# Substitutions in a minibinder for the toxin RelE

The target was the addiction module toxin RelE from Candidatus Sungbacteria: MPARKIEWIEYSSKYTRSFRKLPRGIQEKAREREYIFMADAFDPRLKTHKLHGIFQGYWGYSVDNKYRVIFRFLNGSDALFFDIGLHPIYGGSE

The starting design was a 79-residue minibinder: MEEYTVRIRIQARYLSGGRYFYMVRAEITSRRSKKTRTVSVNFLSRGELSIEEVVEEALRRIRRKYGVIAEVEVSYLIQ

Predicted structure:
Amino acid sequence: MPARKIEWIEYSSKYTRSFRKLPRGIQEKAREREYIFMADAFDPRLKTHKLHGIFQGYWGYSVDNKYRVIFRFLNGSDALFFDIGLHPIYGGSE
Amino acid sequence: MEEYTVRIRIQARYLSGGRYFYMVRAEITSRRSKKTRTVSVNFLSRGELSIEEVVEEALRRIRRKYGVIAEVEVSYLIQ
Repeated sequence: MPARKIEWIEYSSKYTRSFRKLPRGIQEKAREREYIFMADAFDPRLKTHKLHGIFQGYWGYSVDNKYRVIFRFLNGSDALFFDIGLHPIYGGSE
Repeated sequence: MEEYTVRIRIQARYLSGGRYFYMVRAEITSRRSKKTRTVSVNFLSRGELSIEEVVEEALRRIRRKYGVIAEVEVSYLIQ
């Protein structure tokens, strides 16, 4: 399958606030994962998946085994990062 | 005609698979509304770009979405 490249990421205020609260090591990991995401939003390492319920229309990907980014695709090669945080915060099942 | 100021930081440069990945963080502020948005402008290049070239490419993409850029401030962060 062709790669889903992302060339423009917009960050919500919620994402920005949540990111600032992360441990420094997780912040660094999140930045590493952003460039993987940029190259292919569906890279297997990210475990990108649809979300449901109150996050219908959004997606999640893994930063590590505990932390996730919630995002949605915009037009073309654009994405909106909505939030980042601990996995249980987003309602459980993936 | 809405004008913007832009504060740009080069966040990362990575070499992978014979291509350079550039991540540029930008804070874009409307001069009229005073609202600020944060974006990442991400692009690939076959060759390494100078700092000036990275900034120029990021601004080109920002101008496509935001039109008139009245003022640009650049920070260089190398990590």

The binder's third strand paired with the target strand around Ile9, and its helix lay against the target's Trp8. Its first and second strands met the target helix carrying Glu34, Tyr35 and Met38. Every structure and outcome here was computed by a prediction model, and none was measured in a lab.

1. The first mutant put glutamate in place of Lys65, a binder helix residue that lay against the target's Trp8 and formed a salt bridge with its Asp78. The predicted verdict was destabilizing for binding. The model could not place the binder with confidence, perhaps because a negative charge now faced the aspartate.

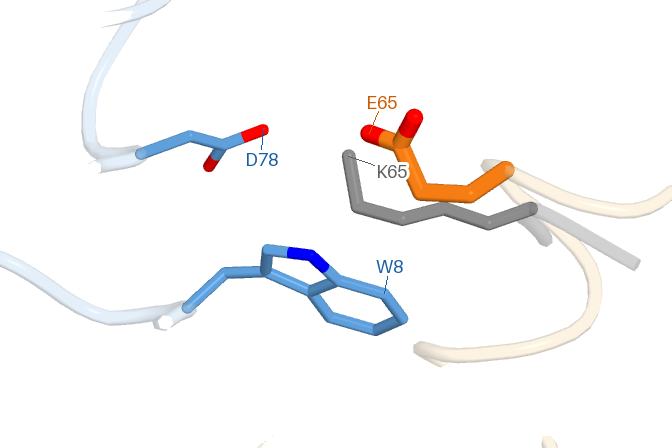
Glutamate in place of Lys65 near the target's Trp8 and Asp78, with the old side chain in gray, the new one in orange and target residues in blue. Throughout, dashed lines are the polar contacts of just the one model drawn; only those that persist from model to model count as bonds in the text.

2. Next came glutamate in place of Tyr22 and proline in place of Ser40. Tyr22, on the second strand, had no lasting target contact, while Ser40, on the third, paired its backbone with the target's Ile9 and touched its Tyr11. Together they hurt predicted binding badly, leaving no reliable pose. Proline lacks the amide hydrogen used in strand pairing, which makes it a suspect, although neither substitution was tested alone.

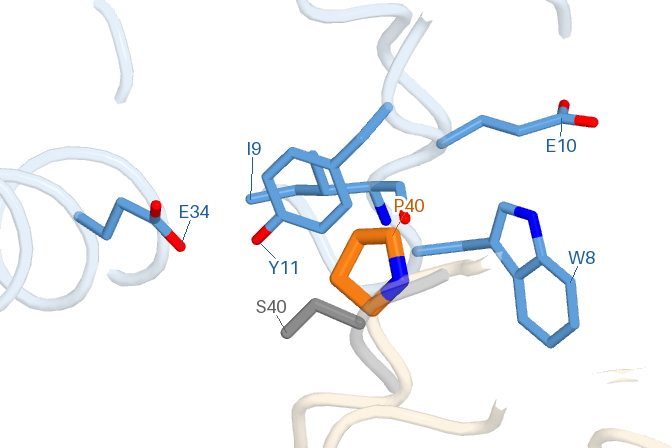
Proline in place of Ser40, laid onto the earlier pose, with target residues Trp8 through Tyr11 and Glu34.

3. Threonine went in place of Ile62, a helix residue resting on the target's Trp8. Predicted binding went down, and the pose became uncertain. A smaller, more polar side chain was probably a poorer cover for the indole ring.

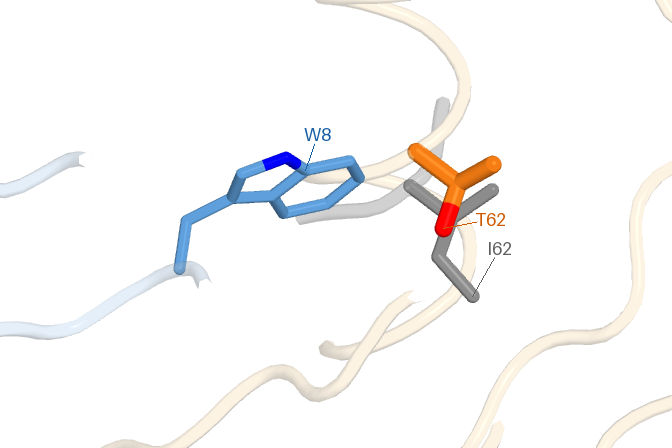
Threonine in place of Ile62, beside the target's Trp8.

4. This mutant had methionine in place of Arg61 and asparagine in place of Lys65. These helix residues had formed salt bridges with the target's Glu7 and Asp78, respectively, and the lysine also touched Trp8. According to the prediction, the binder became worse at holding the target. No dependable pose emerged. Removing positive charges opposite acidic residues was a plausible cause, but the blame could not be divided.

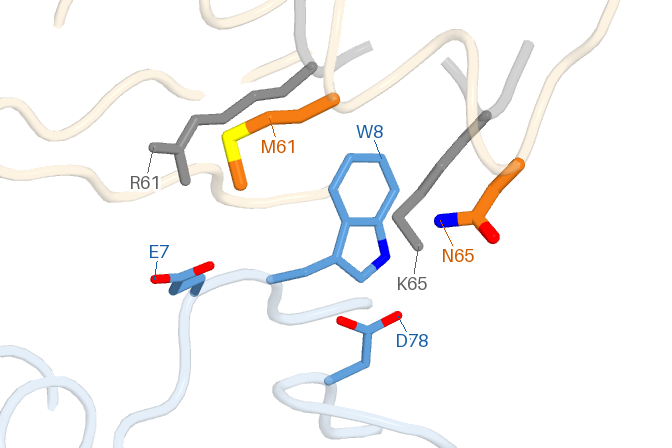
Methionine in place of Arg61 and asparagine in place of Lys65, with the target's Glu7, Trp8 and Asp78.

5. Lysine in place of Arg19 came with tyrosine in place of Thr38. Arg19, on the second strand, had no regular partner, and Thr38, on the third, touched the target's Tyr11. The pair was predicted to stabilize binding and became the running best. Lys19 stayed clear of the target, while Tyr38 made a backbone hydrogen bond with Tyr11. The binder's Arg25 also gained a hydrogen bond to Tyr11 and a salt bridge with the target's Glu34. Longer strand pairing may have helped, though neither substitution could claim the credit alone.

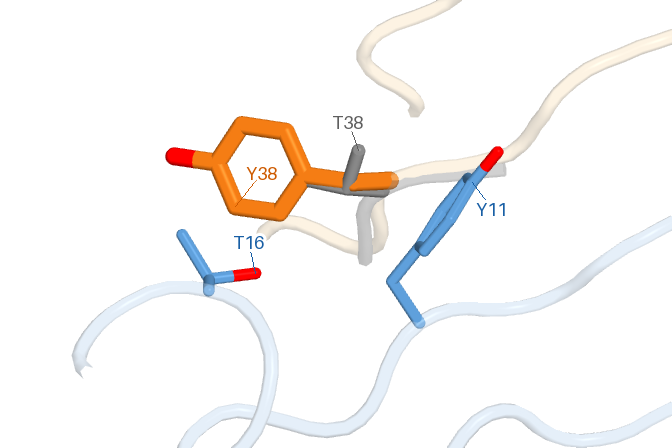
Tyrosine in place of Thr38, with the target's Tyr11 and Thr16.

6. Consider alanine in place of Ser40, which by now hydrogen-bonded to the target's Tyr11 as well as touching it and pairing with Ile9. It helped predicted binding and was carried forward. Alanine kept the backbone pairing and the packing on Tyr11, and added contact with the target's Met38. A small nonpolar group apparently suited this spot better than a hydroxyl.

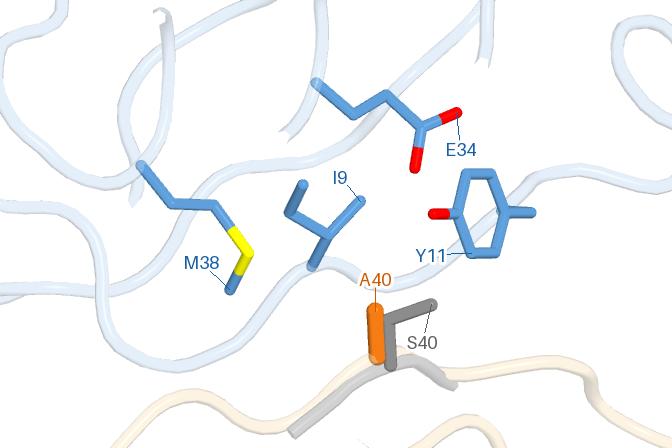
Alanine in place of Ser40, among the target's Ile9, Tyr11, Glu34 and Met38.

7. Glycine went in place of Arg25, the second-strand residue that bonded to the target's Tyr11 and Glu34 and lay against its Arg31 despite their like charges. Computed binding fell sharply. Glycine made no lasting contact, and the binder's Ala12, Met23 and Tyr66 lost contacts too, although its Phe21 reached the target's Tyr35. The arginine's polar bonds probably outweighed any repulsion, and glycine may also have loosened the strand.

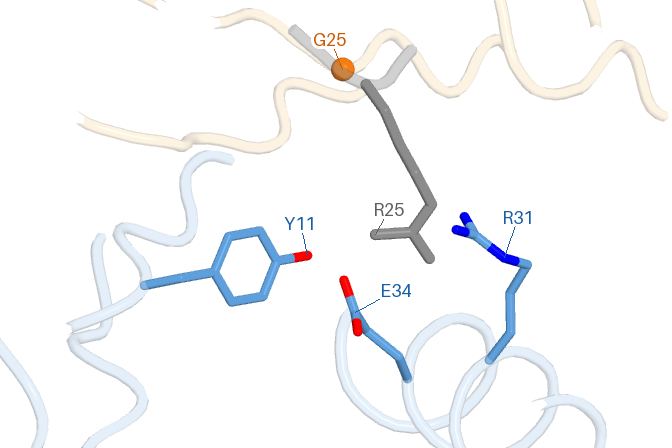
Glycine in place of Arg25, with the target's Tyr11, Arg31 and Glu34.

8. The next mutant carried tryptophan in place of Tyr66, a helix residue that packed against the target's Trp8 and hydrogen-bonded to its Glu10. The model rated it far worse at holding the target. Tryptophan still touched Trp8, but the bond to Glu10 was gone. This suggested that the tyrosine hydroxyl mattered, though the larger ring may also have fitted poorly.

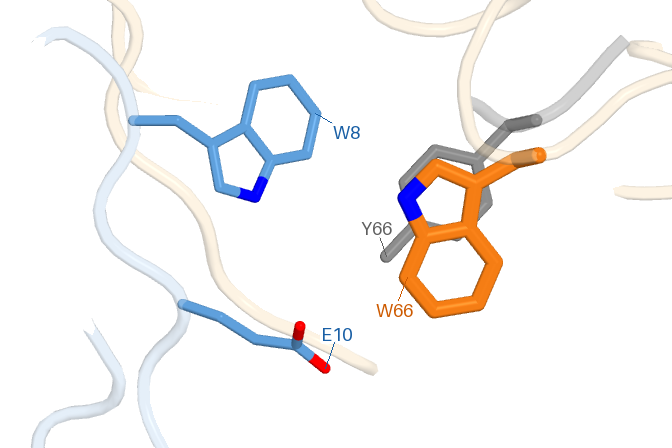
Tryptophan in place of Tyr66, near the target's Trp8 and Glu10.

9. Arginine was tried in place of Lys65, the partner of the target's Trp8 and Asp78. The predicted verdict was roughly neutral for binding, and the running best kept its lysine. Arginine preserved both the packing and the salt bridge, so either long, positive side chain seemed to serve.

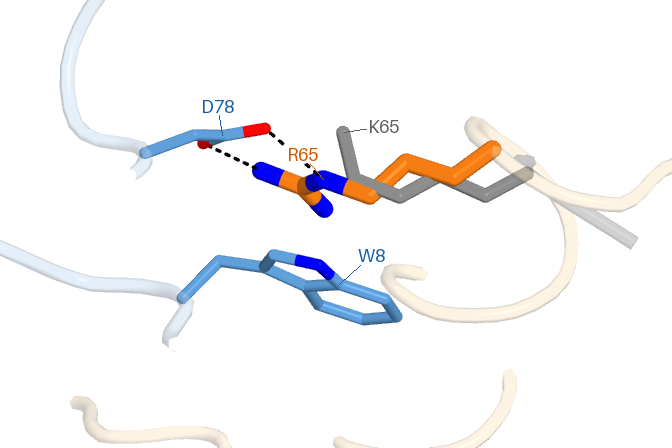
Arginine in place of Lys65, with the target's Trp8 and Asp78.

10. Now take leucine in place of Gln11, a first-strand residue that lay against the target's Tyr35. It did severe harm to predicted binding. Leucine made no consistent target contact. The binder's Ala12 lost Tyr35 and its Met23 lost the target's Met38, while its Phe21 picked up Tyr35. The position seemed to need a polar tip, even beside an aromatic ring.

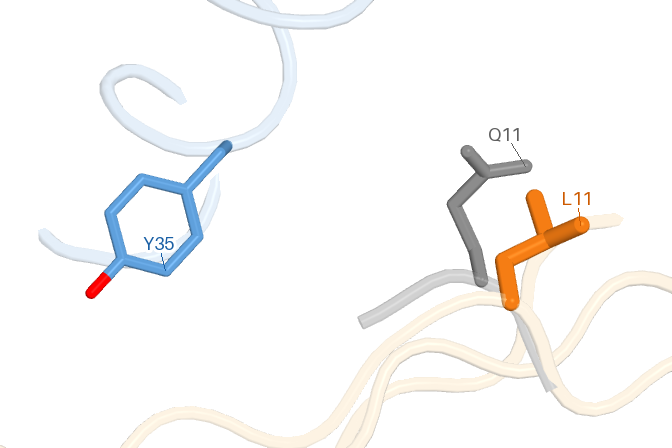
Leucine in place of Gln11, near the target's Tyr35.

11. Glutamate went in place of Ala40, which paired with the target's Ile9 and nestled against its Tyr11 and Met38. Predicted binding dropped steeply, and the model settled on no clear pose. A longer, charged side chain probably could not fit there, and the target's nearby Glu34 may have repelled it.

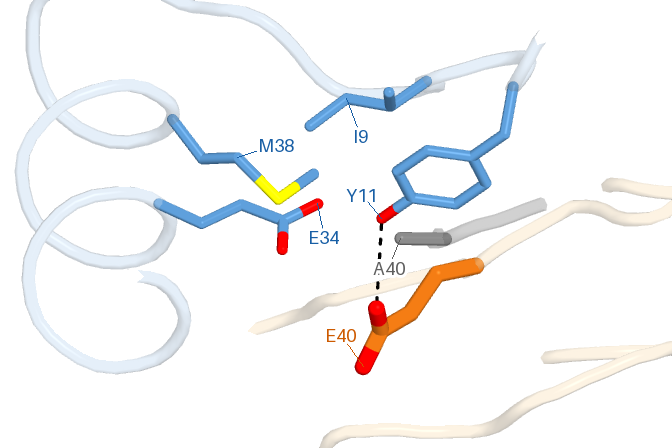
Glutamate in place of Ala40, with the target's Ile9, Tyr11, Glu34 and Met38.

12. Methionine in place of Lys65 put an uncharged chain of similar length where lysine had met the target's Trp8 and Asp78. According to the prediction, the binder held the target less well. Methionine still packed on Trp8, and the binder's Phe21 gained contact with the target's Tyr35, but the salt bridge was lost. Packing alone apparently could not replace the charge.

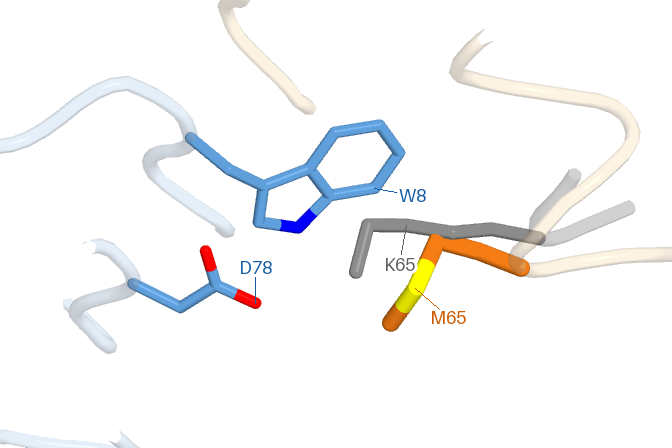
Methionine in place of Lys65, beside the target's Trp8 and Asp78.

13. Valine in place of Lys65 set a short, branched group by the same target residues, Trp8 and Asp78. The computed verdict was destabilizing for binding. Valine touched Trp8 but offered Asp78 nothing. Of the replacements tried here, only arginine had matched lysine, which pointed to a need for positive charge.

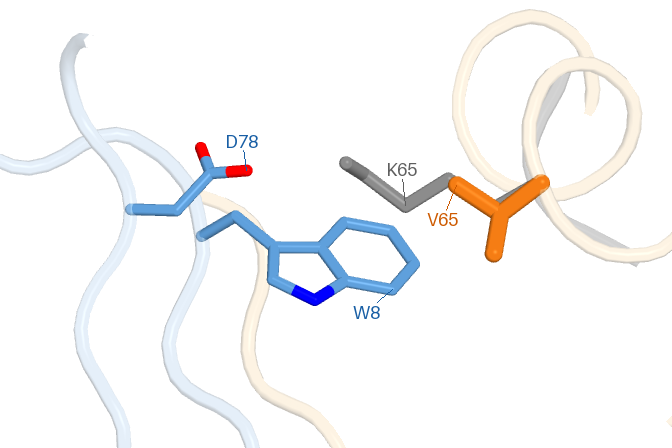
Valine in place of Lys65, with the target's Trp8 and Asp78.

14. Then came glutamate in place of Arg25 with methionine in place of Arg37. Arg25 had engaged the target's Tyr11, Arg31 and Glu34, and Arg37, on the third strand, had formed a salt bridge with its Glu10. The combination greatly hurt predicted binding, and no trustworthy pose remained. Reversing the charge opposite Glu34 was a likely contributor, consistent with the glycine mutant, but the effect of Met37 could not be separated out.

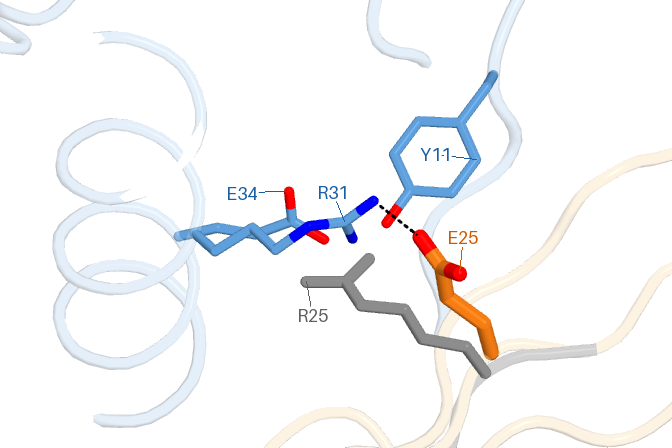
Glutamate in place of Arg25, with the target's Tyr11, Arg31 and Glu34.

15. Glutamate went in place of Gln11, the first-strand neighbor of the target's Tyr35. Predicted binding went up, making this the running best. Glu11 hydrogen-bonded to Tyr35, the binder's Arg13 and Phe21 packed against that ring, and Arg13 formed a salt bridge with the target's Glu32. The binder's Ala12 lost Tyr35, and its Arg61 lost the target's Glu7. A carboxylate probably made a good acceptor for the tyrosine hydroxyl, a role leucine could not fill.

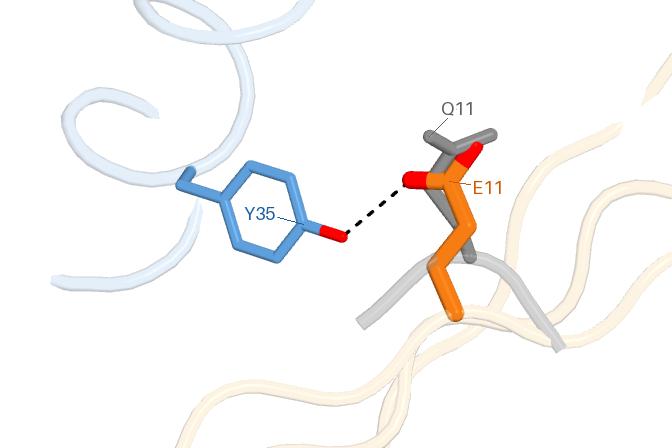
Glutamate in place of Gln11, beside the target's Tyr35.

16. This mutant combined proline in place of Val39 with valine in place of Ala40, both on the pairing strand. Val39 had touched the target's Trp8 and Glu10, and Ala40 its Ile9 and Tyr11. In the model, the binder became much worse at holding the target and could not be placed reliably. Proline may have distorted the strand, valine may have crowded its neighbors, or both.

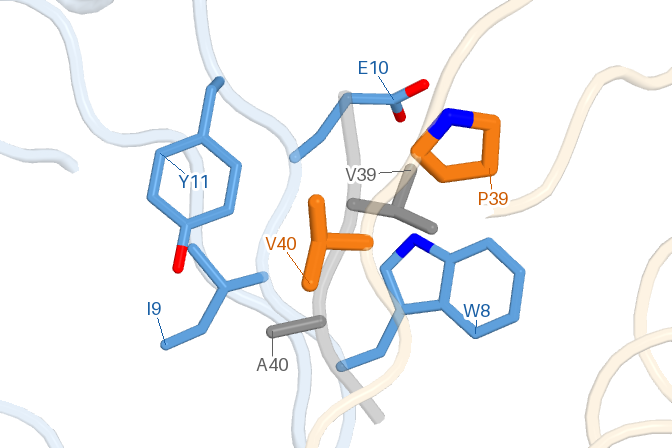
Proline in place of Val39 and valine in place of Ala40, with target residues Trp8 through Tyr11.

17. Lysine went in place of Ile62, on the helix face that met the target's Trp8. The predicted verdict was strongly destabilizing for binding, with no convincing pose. Taken with the threonine mutant, this suggested that the position needed hydrophobic bulk, despite the acidic target residues nearby.

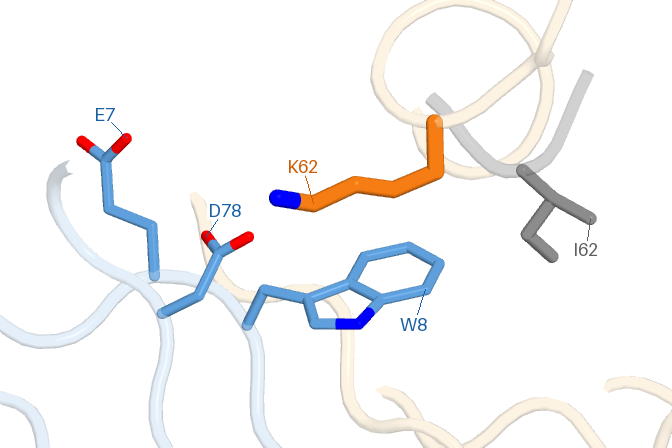
Lysine in place of Ile62, laid onto the earlier pose, with the target's Glu7, Trp8 and Asp78.

18. Consider methionine in place of Val41, a third-strand residue that also rested on the target's Trp8. It helped predicted binding and became the running best. Methionine had the same partner, so the contacts alone did not explain the gain. Its longer, flexible chain may have fitted the ring more closely.

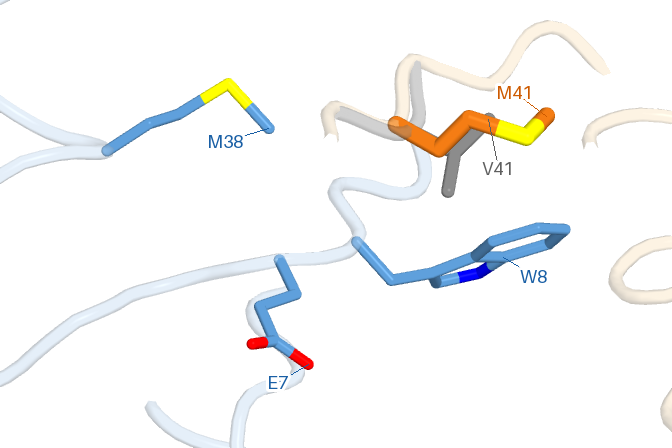
Methionine in place of Val41, with the target's Glu7, Trp8 and Met38.

That last mutant was the best design overall, with a confidently modelled interface and far better predicted binding than the start. It carried Glu11, Lys19, Tyr38, Ala40 and Met41: MEEYTVRIRIEARYLSGGKYFYMVRAEITSRRSKKTRYVAMNFLSRGELSIEEVVEEALRRIRRKYGVIAEVEVSYLIQ

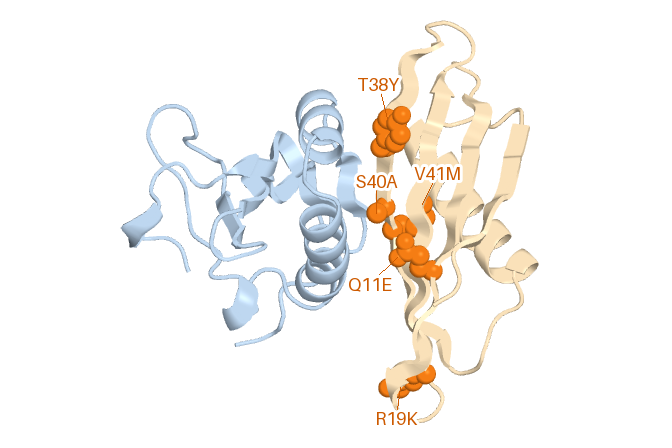
The final complex, with the target in pale blue, the binder in pale orange and side chains that differ from the start as orange spheres.

For this target, the predictions favored a strand paired through binder positions 38, 40 and 42 with the target's Tyr11, Ile9 and Glu7. Small, nonpolar alanine did best at 40, and in the final model the binder's Tyr38 also reached the target's Thr16 and Arg20. The target's Trp8 was best covered by the binder's hydrophobic Val39, Met41 and Ile62, along with Tyr66, which also bonded to the target's Glu10.

Around that core, the predictions favored lysine or arginine at binder position 65 for the target's Asp78, arginine at 25 for its Tyr11 and Glu34, and glutamate at 11 for its Tyr35. They went against mutants with proline in the pairing strand, larger side chains at 40, polar ones at 62, leucine at 11, tryptophan at 66, or no positive charge at 25 or 65.